# Designing a nanobody against HypA

Target, the bacterial hydrogenase maturation factor HypA: MHEMALAQSIMDIVEQEMTRHGATRVSLIRLQVGEFTAVVPESLAFCFEVMTKGTPFEGVKLELNPVPLTGRCQGCGKEFKIRDYHFICPQCESKDIETIAGKELLVKEIEAE

Starting binder, a nanobody (VHH): QVQLVESGGGSVQAGGSLRLSCAASGKTSNIVLMGWFRQAPGKEREGVAALPTRRDITYYADSVKGRFTVSLDNAKNTVYLQMNSLKPEDTALYYCAALVRDLLPDGSYRYTWYWGQGTQVTVSA

Co-folded model of the target and the binder:
Amino acid sequence: MHEMALAQSIMDIVEQEMTRHGATRVSLIRLQVGEFTAVVPESLAFCFEVMTKGTPFEGVKLELNPVPLTGRCQGCGKEFKIRDYHFICPQCESKDIETIAGKELLVKEIEAE
Amino acid sequence: QVQLVESGGGSVQAGGSLRLSCAASGKTSNIVLMGWFRQAPGKEREGVAALPTRRDITYYADSVKGRFTVSLDNAKNTVYLQMNSLKPEDTALYYCAALVRDLLPDGSYRYTWYWGQGTQVTVSA
């Protein structure tokens, strides 16, 4: 399952941060999740609940900050939100669009002790 | 904010069937996933089956695949677990769980689990 692999990757990142800061438990993970990542947040949260029992992550709360899919027109330079995967500039109708946001999956912040 | 009431537990011989129900009440519009966990004596609680309320995907533990079926009646905010071909190792306290998504002032979402009190399932050899 895609979300299980993502959950494992996130836990690996958080474990590295725990080691750097000498933390032994994590109570909250805040993520930055781009629209284009195809993440199903409720499935990710379920994966955390299944995978974390008996670990320093047990009972961890999950918060997600969504990042809209945003493009820049290579023809005219306009930056705009891309809706329904409609990769066409609303100003000049160019189809040459660079994605500039919305592909992120980042650990933004943790609360640990 | 969300209350969960399980029903349908009981005792059955191996090979038998049971159907669990769980009704959610309170602030149910924010529920994004419902499911079932179980805890046998002396063991940690484990996930059994779950499904998002707004997507056509399901999760099953490997130990119950092909024997258990989870389903959801969104109009009643009720999740069901049909348990067929029951085995003694299925004996446990079965908990209903609901995942609630809340929108925070900064535009992020917080995900919180709510749990029922559990319903006992006992499977005799």
């Amino acid at each position: 399952m895609h979300e299980m692999a993502l959950a494992q990757s996130i836990m690996d990142i958080v474990e590295q941060e725990m080691t750097r800061h000498g933390a032994t438990r994590v109570s909250l993970i805040r993520l930055q999740v781009g629209e284009f990542t195809a993440v199903v947040p409720e499935s990710l949260a379920f994966c955390f609940e299944v995978m974390t029992k008996g670990t320093p992550f047990e009972g961890v709360k999950l918060e997600l900050n969504p990042v809209p899919l945003t493009g820049r027109c290579q023809g005219c330079g306009k930056e705009f939100k891309i809706r329904d995967y409609h990769f066409i500039c609303p100003q000049c109708e160019s189809k040459d669009i660079e994605t500039i946001a919305g592909k992120e999956l980042l650990v933004k912040e943790i609360e640990a002790e | 904010q969300v209350q969960l009431v399980e029903s349908g537990g009981g005792s059955v011989q191996a090979g038998g069937s049971l159907r669990l129900s769980c009704a959610a009440s309170g602030k149910t519009s924010n529920i994004v996933l419902m499911g079932w966990f179980r805890q046998a004596p002396g063991k940690e609680r484990e996930g059994v089956a779950a499904l998002p309320t707004r997507r056509d995907i399901t999760y099953y533990a490997d130990s119950v695949k092909g024997r258990f079926t989870v389903s959801l009646d969104n109009a009643k905010n009720t999740v069901y677990l049909q348990m067929n071909s029951l085995k003694p190792e299925d004996t446990a306290l079965y908990y209903c769980a609901a995942l609630v998504r809340d929108l925070l002032p900064d535009g992020s979402y917080r995900y919180t689990w709510y749990w029922g009190q559990g319903t006992q399932v006992t499977v005799s050899a």

The site has a helical face, including target E42, A45, F46 and E49, which meets all three CDRs and part of the binder's framework. Beside it runs a strand, target K61 to P66, which pairs with CDR3 through backbone hydrogen bonds.

All structures and binding outcomes here come from a prediction model and have not been measured. Numbering is sequential along each chain. Each design is made from, and compared with, the best so far, called the template.

## CDR3 along the strand and helix

What happens with Y109P, in the binder's CDR3?

Result: The substitution is predicted to diminish binding greatly, and the template stays. Y109 rests against target P66 and makes a backbone hydrogen bond with target L64, whereas the variant cannot be placed reliably. Proline lacks an amide hydrogen and restricts the backbone, so it probably disrupts the strand pairing.

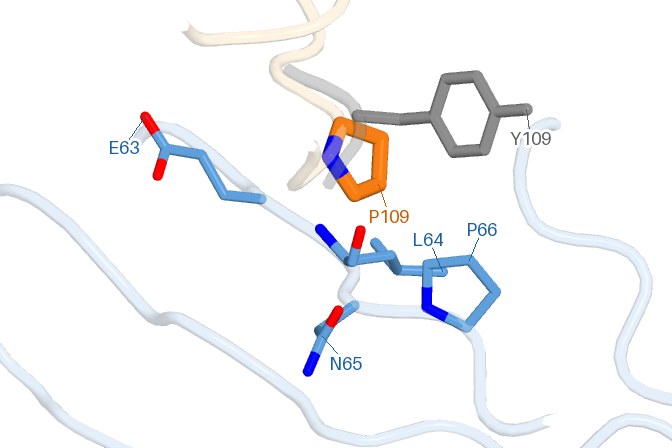
Y109P laid onto the template's pose near target E63, L64, N65 and P66, with the old side chain gray, the new one orange and target residues blue. Throughout, dashed lines are the polar contacts of just the one model drawn; the text goes by what most predictions agree on, which may be fewer bonds.

How does W113Y, which exchanges one CDR3 aromatic for another, fare?

Result: The predicted effect is strongly negative, so W113 remains. Tryptophan lies against target F46 and E49, and with tyrosine no dependable complex emerges. The broader indole ring may cover this helical surface in a way that a phenol cannot.

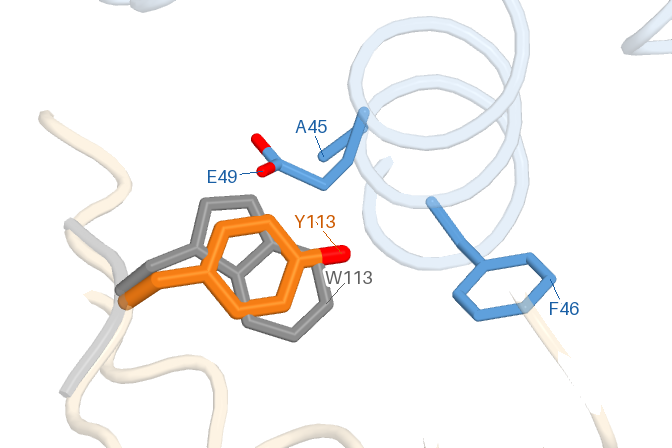
W113Y beside target A45, F46 and E49.

What if CDR3 takes L104F, Y109I and Y111F together?

Result: This design is predicted to diminish binding sharply and is set aside. In the template, L104 touches target E63, Y109 pairs with target L64, and Y111 sits against target P41 and L64 while its backbone bonds to target L62. The variant's placement is uncertain, and no single substitution can be blamed.

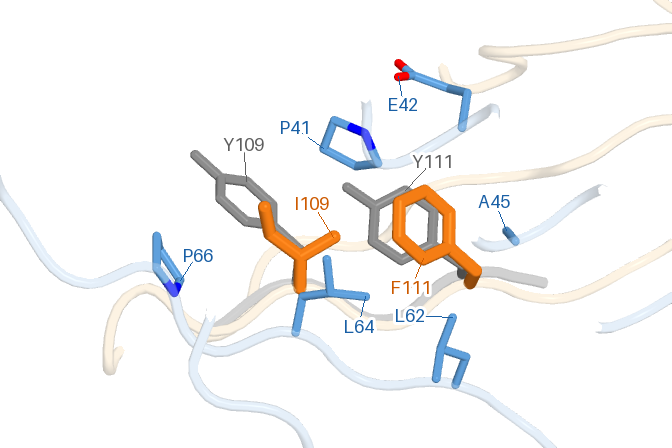
Y111F and Y109I near target P41, L62, L64 and P66.

And L104N, Y109F and Y111V, at the same positions?

Result: The predicted effect is again strongly negative, leaving the template unchanged. No reliable arrangement replaces the old contacts with target P41 and the strand. Valine's short reach, asparagine's polarity or the missing hydroxyl at 109 could each contribute.

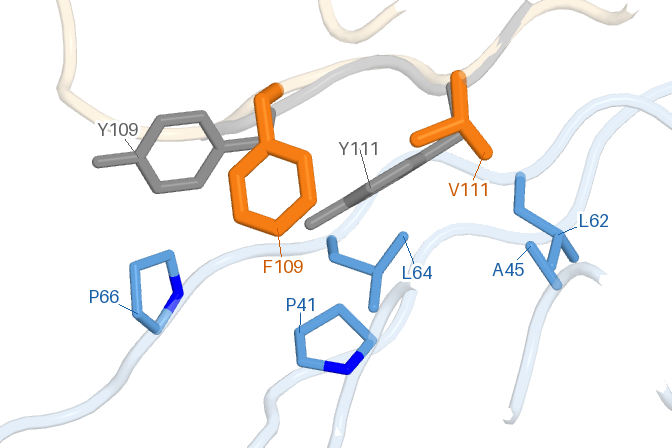
Y109F and Y111V near target P41, L62, L64 and P66.

What does R110W do, between the binder's strand-pairing tyrosines?

Result: It is predicted to diminish binding severely and is dropped. R110 forms a salt bridge with target E63, although it also lies near the positive target R30. With tryptophan, the model finds no convincing fit. The lost charge, the added bulk or both may be responsible.

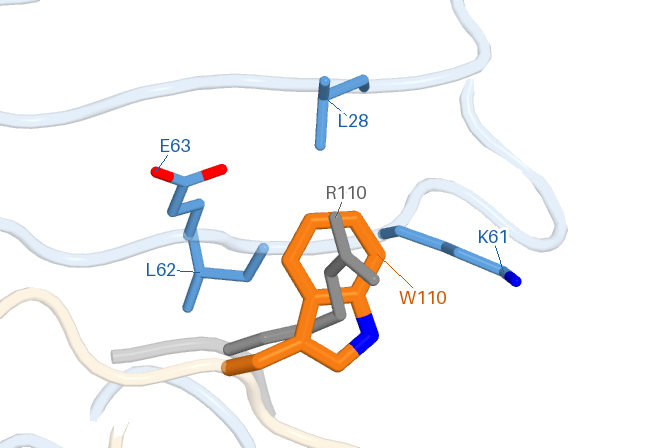
R110W near target K61, L62 and E63.

What follows when S108A removes a hydroxyl from CDR3?

Result: The predicted effect is positive, and this design becomes the template. Alanine touches target N65, as serine does. Elsewhere, binder Y59 now meets and hydrogen-bonds to target S43, and binder D106 gains a salt bridge with target R30. The benefit may therefore come from a shift in how the binder settles.

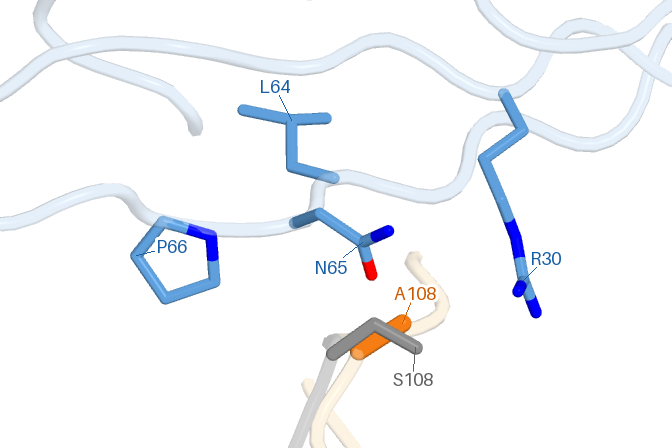
S108A beside target R30, L64, N65 and P66.

## Loop positions away from the target

Does reversing a CDR3 charge with R101E matter?

Result: It is predicted to boost binding, and E101 joins the template. Neither arginine nor glutamate makes a lasting contact with HypA, so the contacts do not explain the gain.

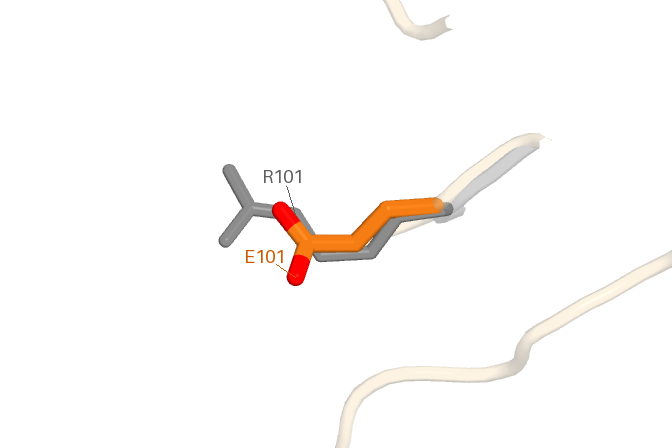
R101E, with no target residue near enough to draw.

What about adding a charge to the binder's CDR1 with N30R?

Result: The predicted effect is neutral, and the template keeps asparagine. Neither side chain engages the target consistently, so the new charge appears to have no partner.

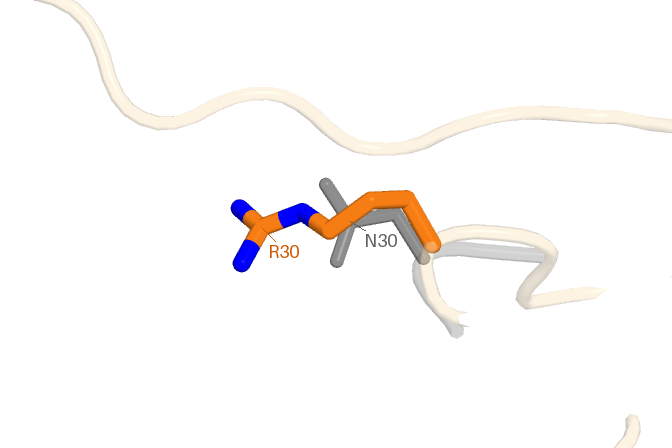
Binder substitution N30R, with no target residue within drawing range.

## CDR3 and the strand edge

How do V100K, A108Y and R110S act together?

Result: The combination is predicted to boost binding, and all three enter the template. Position 100 makes no persistent contact before or after. Where A108 touches only target N65, Y108 spreads across target R30, E63, L64 and N65.

S110 gives up arginine's salt bridge with target E63, but it also replaces a like-charge encounter with target K61 by a hydrogen bond. Binder T112 now bonds to that lysine too. Wider coverage and less repulsion are both plausible causes, and this design cannot separate them.

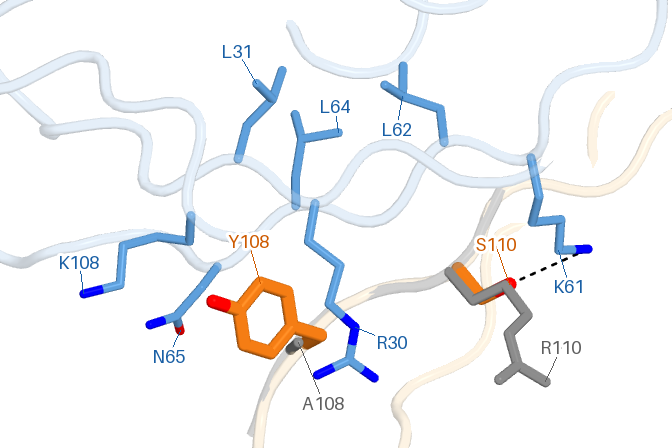
A108Y and R110S near target R30, K61, L64 and N65.

What happens when Y108M replaces that ring with a flexible chain?

Result: The predicted effect is negative, so Y108 stays. Methionine reaches the same target residues, but binder Y59 loses its hold on target S43, and binder D106 its salt bridge with target R30. A rigid ring may position the loop better than a long, mobile chain does.

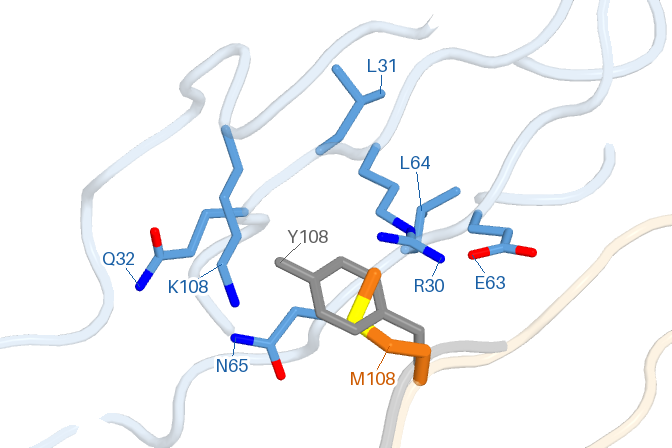
Y108M beside target R30, E63, L64 and N65.

How does the interface respond to a positive charge from Y111R?

Result: Arginine is predicted to diminish binding greatly and is not adopted. Tyrosine nestles against target P41 and L64 and makes a backbone bond to target L62. Arginine only grazes these residues and loses that bond, although binder W113 gains a hydrogen bond to target E49. A charged group probably suits this largely nonpolar patch poorly.

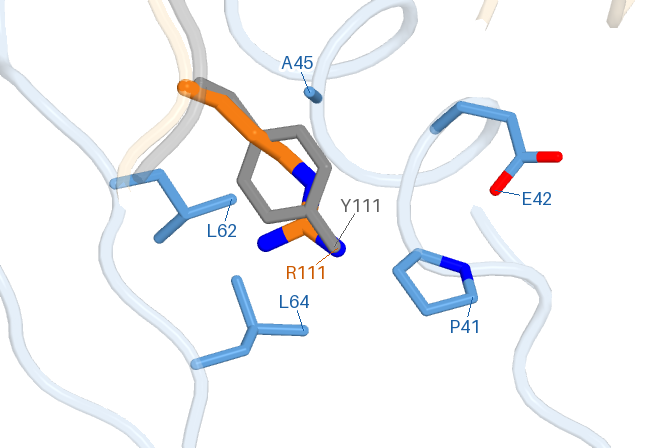
Y111R near target P41, A45, L62 and L64.

What comes of combining L104F, Y109E and Y111M?

Result: The predicted effect is strongly negative, and the template stands. Yet F104 still touches target E63, E109 still meets target P66, and the backbone pairing survives. M111 retains target P41 and L64 and adds target A45, while binder T112 loses its bond to target K61. These modest changes hardly explain so large a drop. The tyrosine rings may matter, but no substitution is isolated here.

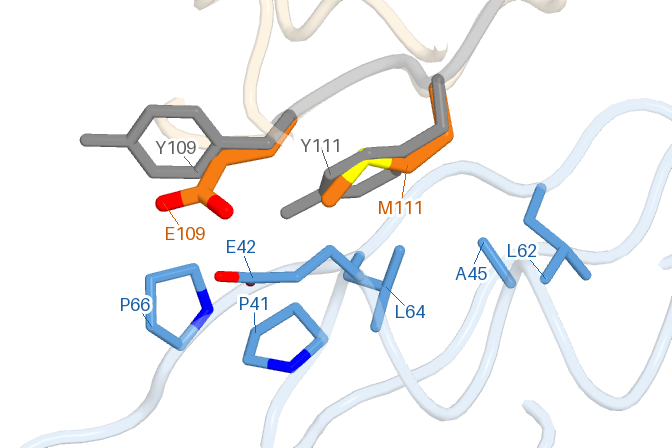
Y111M and Y109E near target P41, A45, L64 and P66.

What difference does the extra methyl group of S110T make?

Result: Predicted binding is essentially unchanged, and serine stays. Threonine leans on target E63 instead of bonding to target K61, and binder T112 also lets go of that lysine. These hydrogen bonds thus seem dispensable, or at least replaceable.

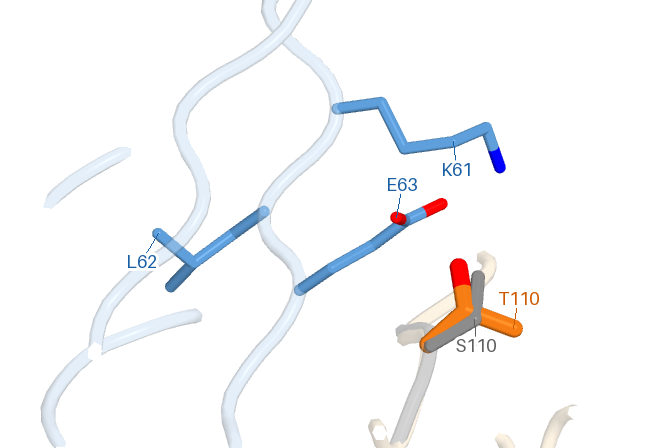
S110T beside target K61, L62 and E63.

How does Y111K, with its slender chain and charged tip, behave?

Result: Lysine is predicted to diminish binding sharply, so Y111 is retained. The backbone bond to target L62 and the contact with target L64 persist, but target P41 is no longer covered. Binder R55 and L99 lose their packing against target E42, and binder T112 its bond to target K61, while binder R45 newly touches target K53. Backbone pairing alone appears insufficient, and the ring may help seat the binder across both strand and helix.

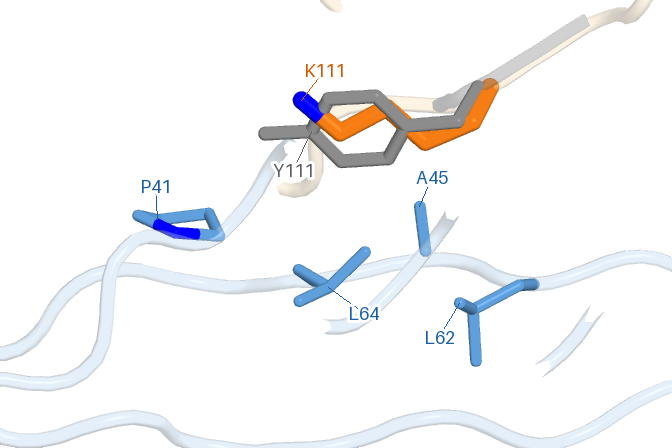
Y111K near target P41, A45, L62 and L64.

## CDR1 at the helix

What does V32K do, next to the acidic target E42?

Result: The predicted effect is negligible, and valine remains. Lysine touches target E42 as valine does, without forming a salt bridge, and binder R55 loses its packing there. Placing opposite charges close together does not guarantee a gain.

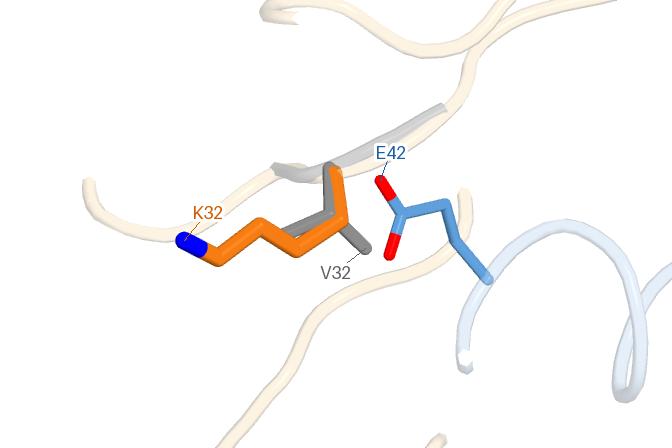
V32K beside target E42.

## Side chains over the strand

What happens when S110Y puts the hydroxyl on an aromatic ring?

Result: The substitution is predicted to diminish binding and is not kept. Tyrosine lies against target K61 and E63 but loses serine's hydrogen bond. Binder T112 loses its bond to target K61, binder E44 parts from target K53, and binder E101 comes near the like-charged target E42. Taken with R110W, this suggests that a bulky ring here disturbs the fit.

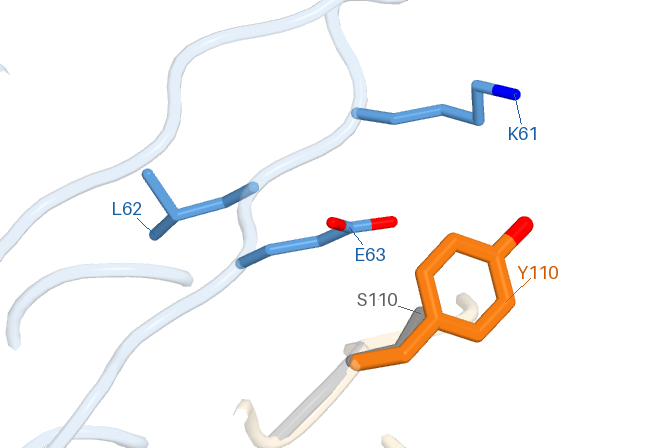
S110Y beside target K61, L62 and E63.

How does the larger ring of Y108W compare?

Result: Predicted binding holds about level, so tyrosine stays. Tryptophan keeps tyrosine's partners and also reaches target L31, Q32 and K108. However, binder Y59 leaves target M1, and binder L104 leaves target E63. The gains and losses may cancel.

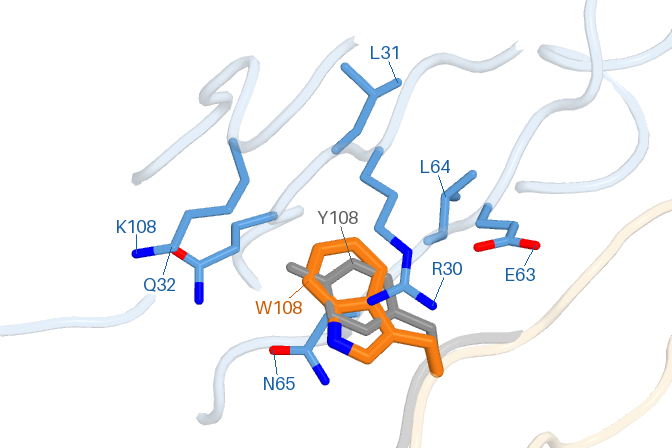
Y108W near target R30, L31, Q32, N65 and K108.

What if G107E gives the neighboring glycine a side chain?

Result: The predicted effect is neutral, and the template keeps G107. Glycine only brushes target L64, N65 and P66, whereas E107 makes a hydrogen bond to target N65 that involves the backbone. Losing glycine's flexibility may offset that bond.

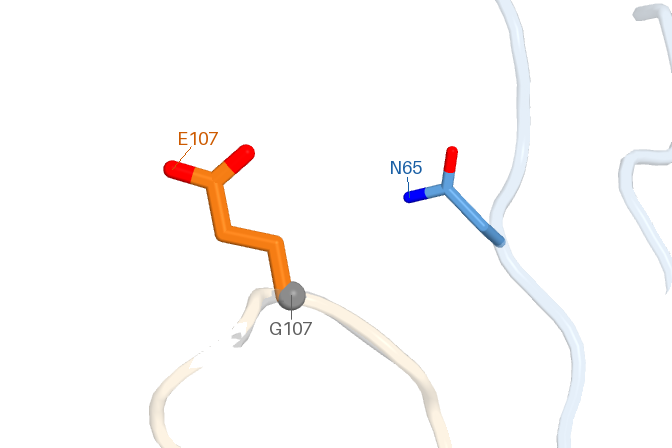
G107E beside target N65.

## CDR2 at the helix

What does A50W do, opposite the aromatic target F46?

Result: It is predicted to diminish binding, and alanine stays. Both residues touch target F46. With tryptophan, though, packing is lost between binder F37 and target E49, binder E44 and target K53, and binder R55 and target E42. The large ring probably props the surfaces apart.

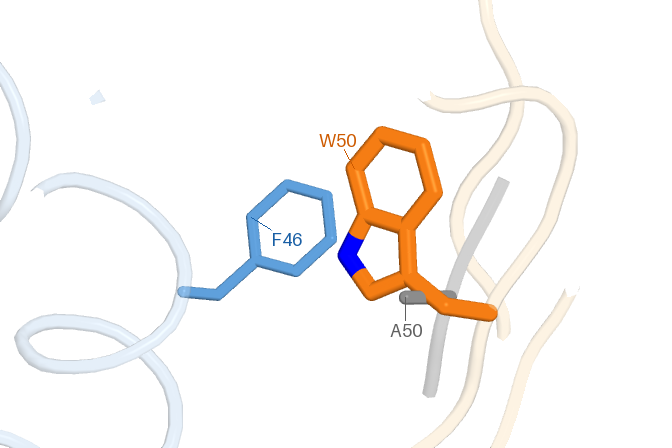
A50W beside target F46.

## What HypA asks of a binder

The best design overall carries V100K, R101E, S108Y and R110S, which together are predicted to boost binding greatly over the start.

Final sequence: QVQLVESGGGSVQAGGSLRLSCAASGKTSNIVLMGWFRQAPGKEREGVAALPTRRDITYYADSVKGRFTVSLDNAKNTVYLQMNSLKPEDTALYYCAALKEDLLPDGYYSYTWYWGQGTQVTVSA

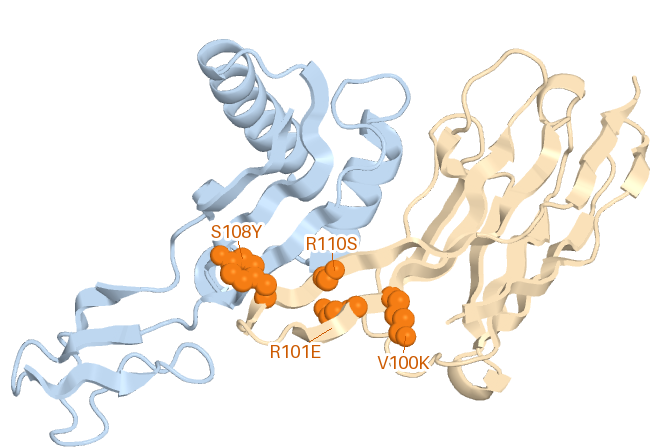
The whole final complex, with the target pale blue, the binder pale orange and side chains that differ from the start shown as orange spheres.

Along the strand, the predictions favor a CDR3 that pairs with target L64 and L62 through binder Y109 and Y111, with the latter's ring covering target P41 and L64. They favor an aromatic at binder position 108, where tyrosine and tryptophan perform similarly, and a small polar residue, serine or threonine, at 110. Glutamate is preferred to arginine at 101 for reasons the contacts do not reveal, while K100 is never tested alone.

On the helix, the predictions favor keeping binder W113 against target F46 and E49, and a small residue at binder position 50. Binder R55 and Y59 add modelled polar links to target E42 and S43, though neither is varied.

The binder substitutions to avoid, by these predictions, are proline at 109, large rings at 50 or 110, positive charges at 111, methionine in place of the ring at 108, and tyrosine at 113.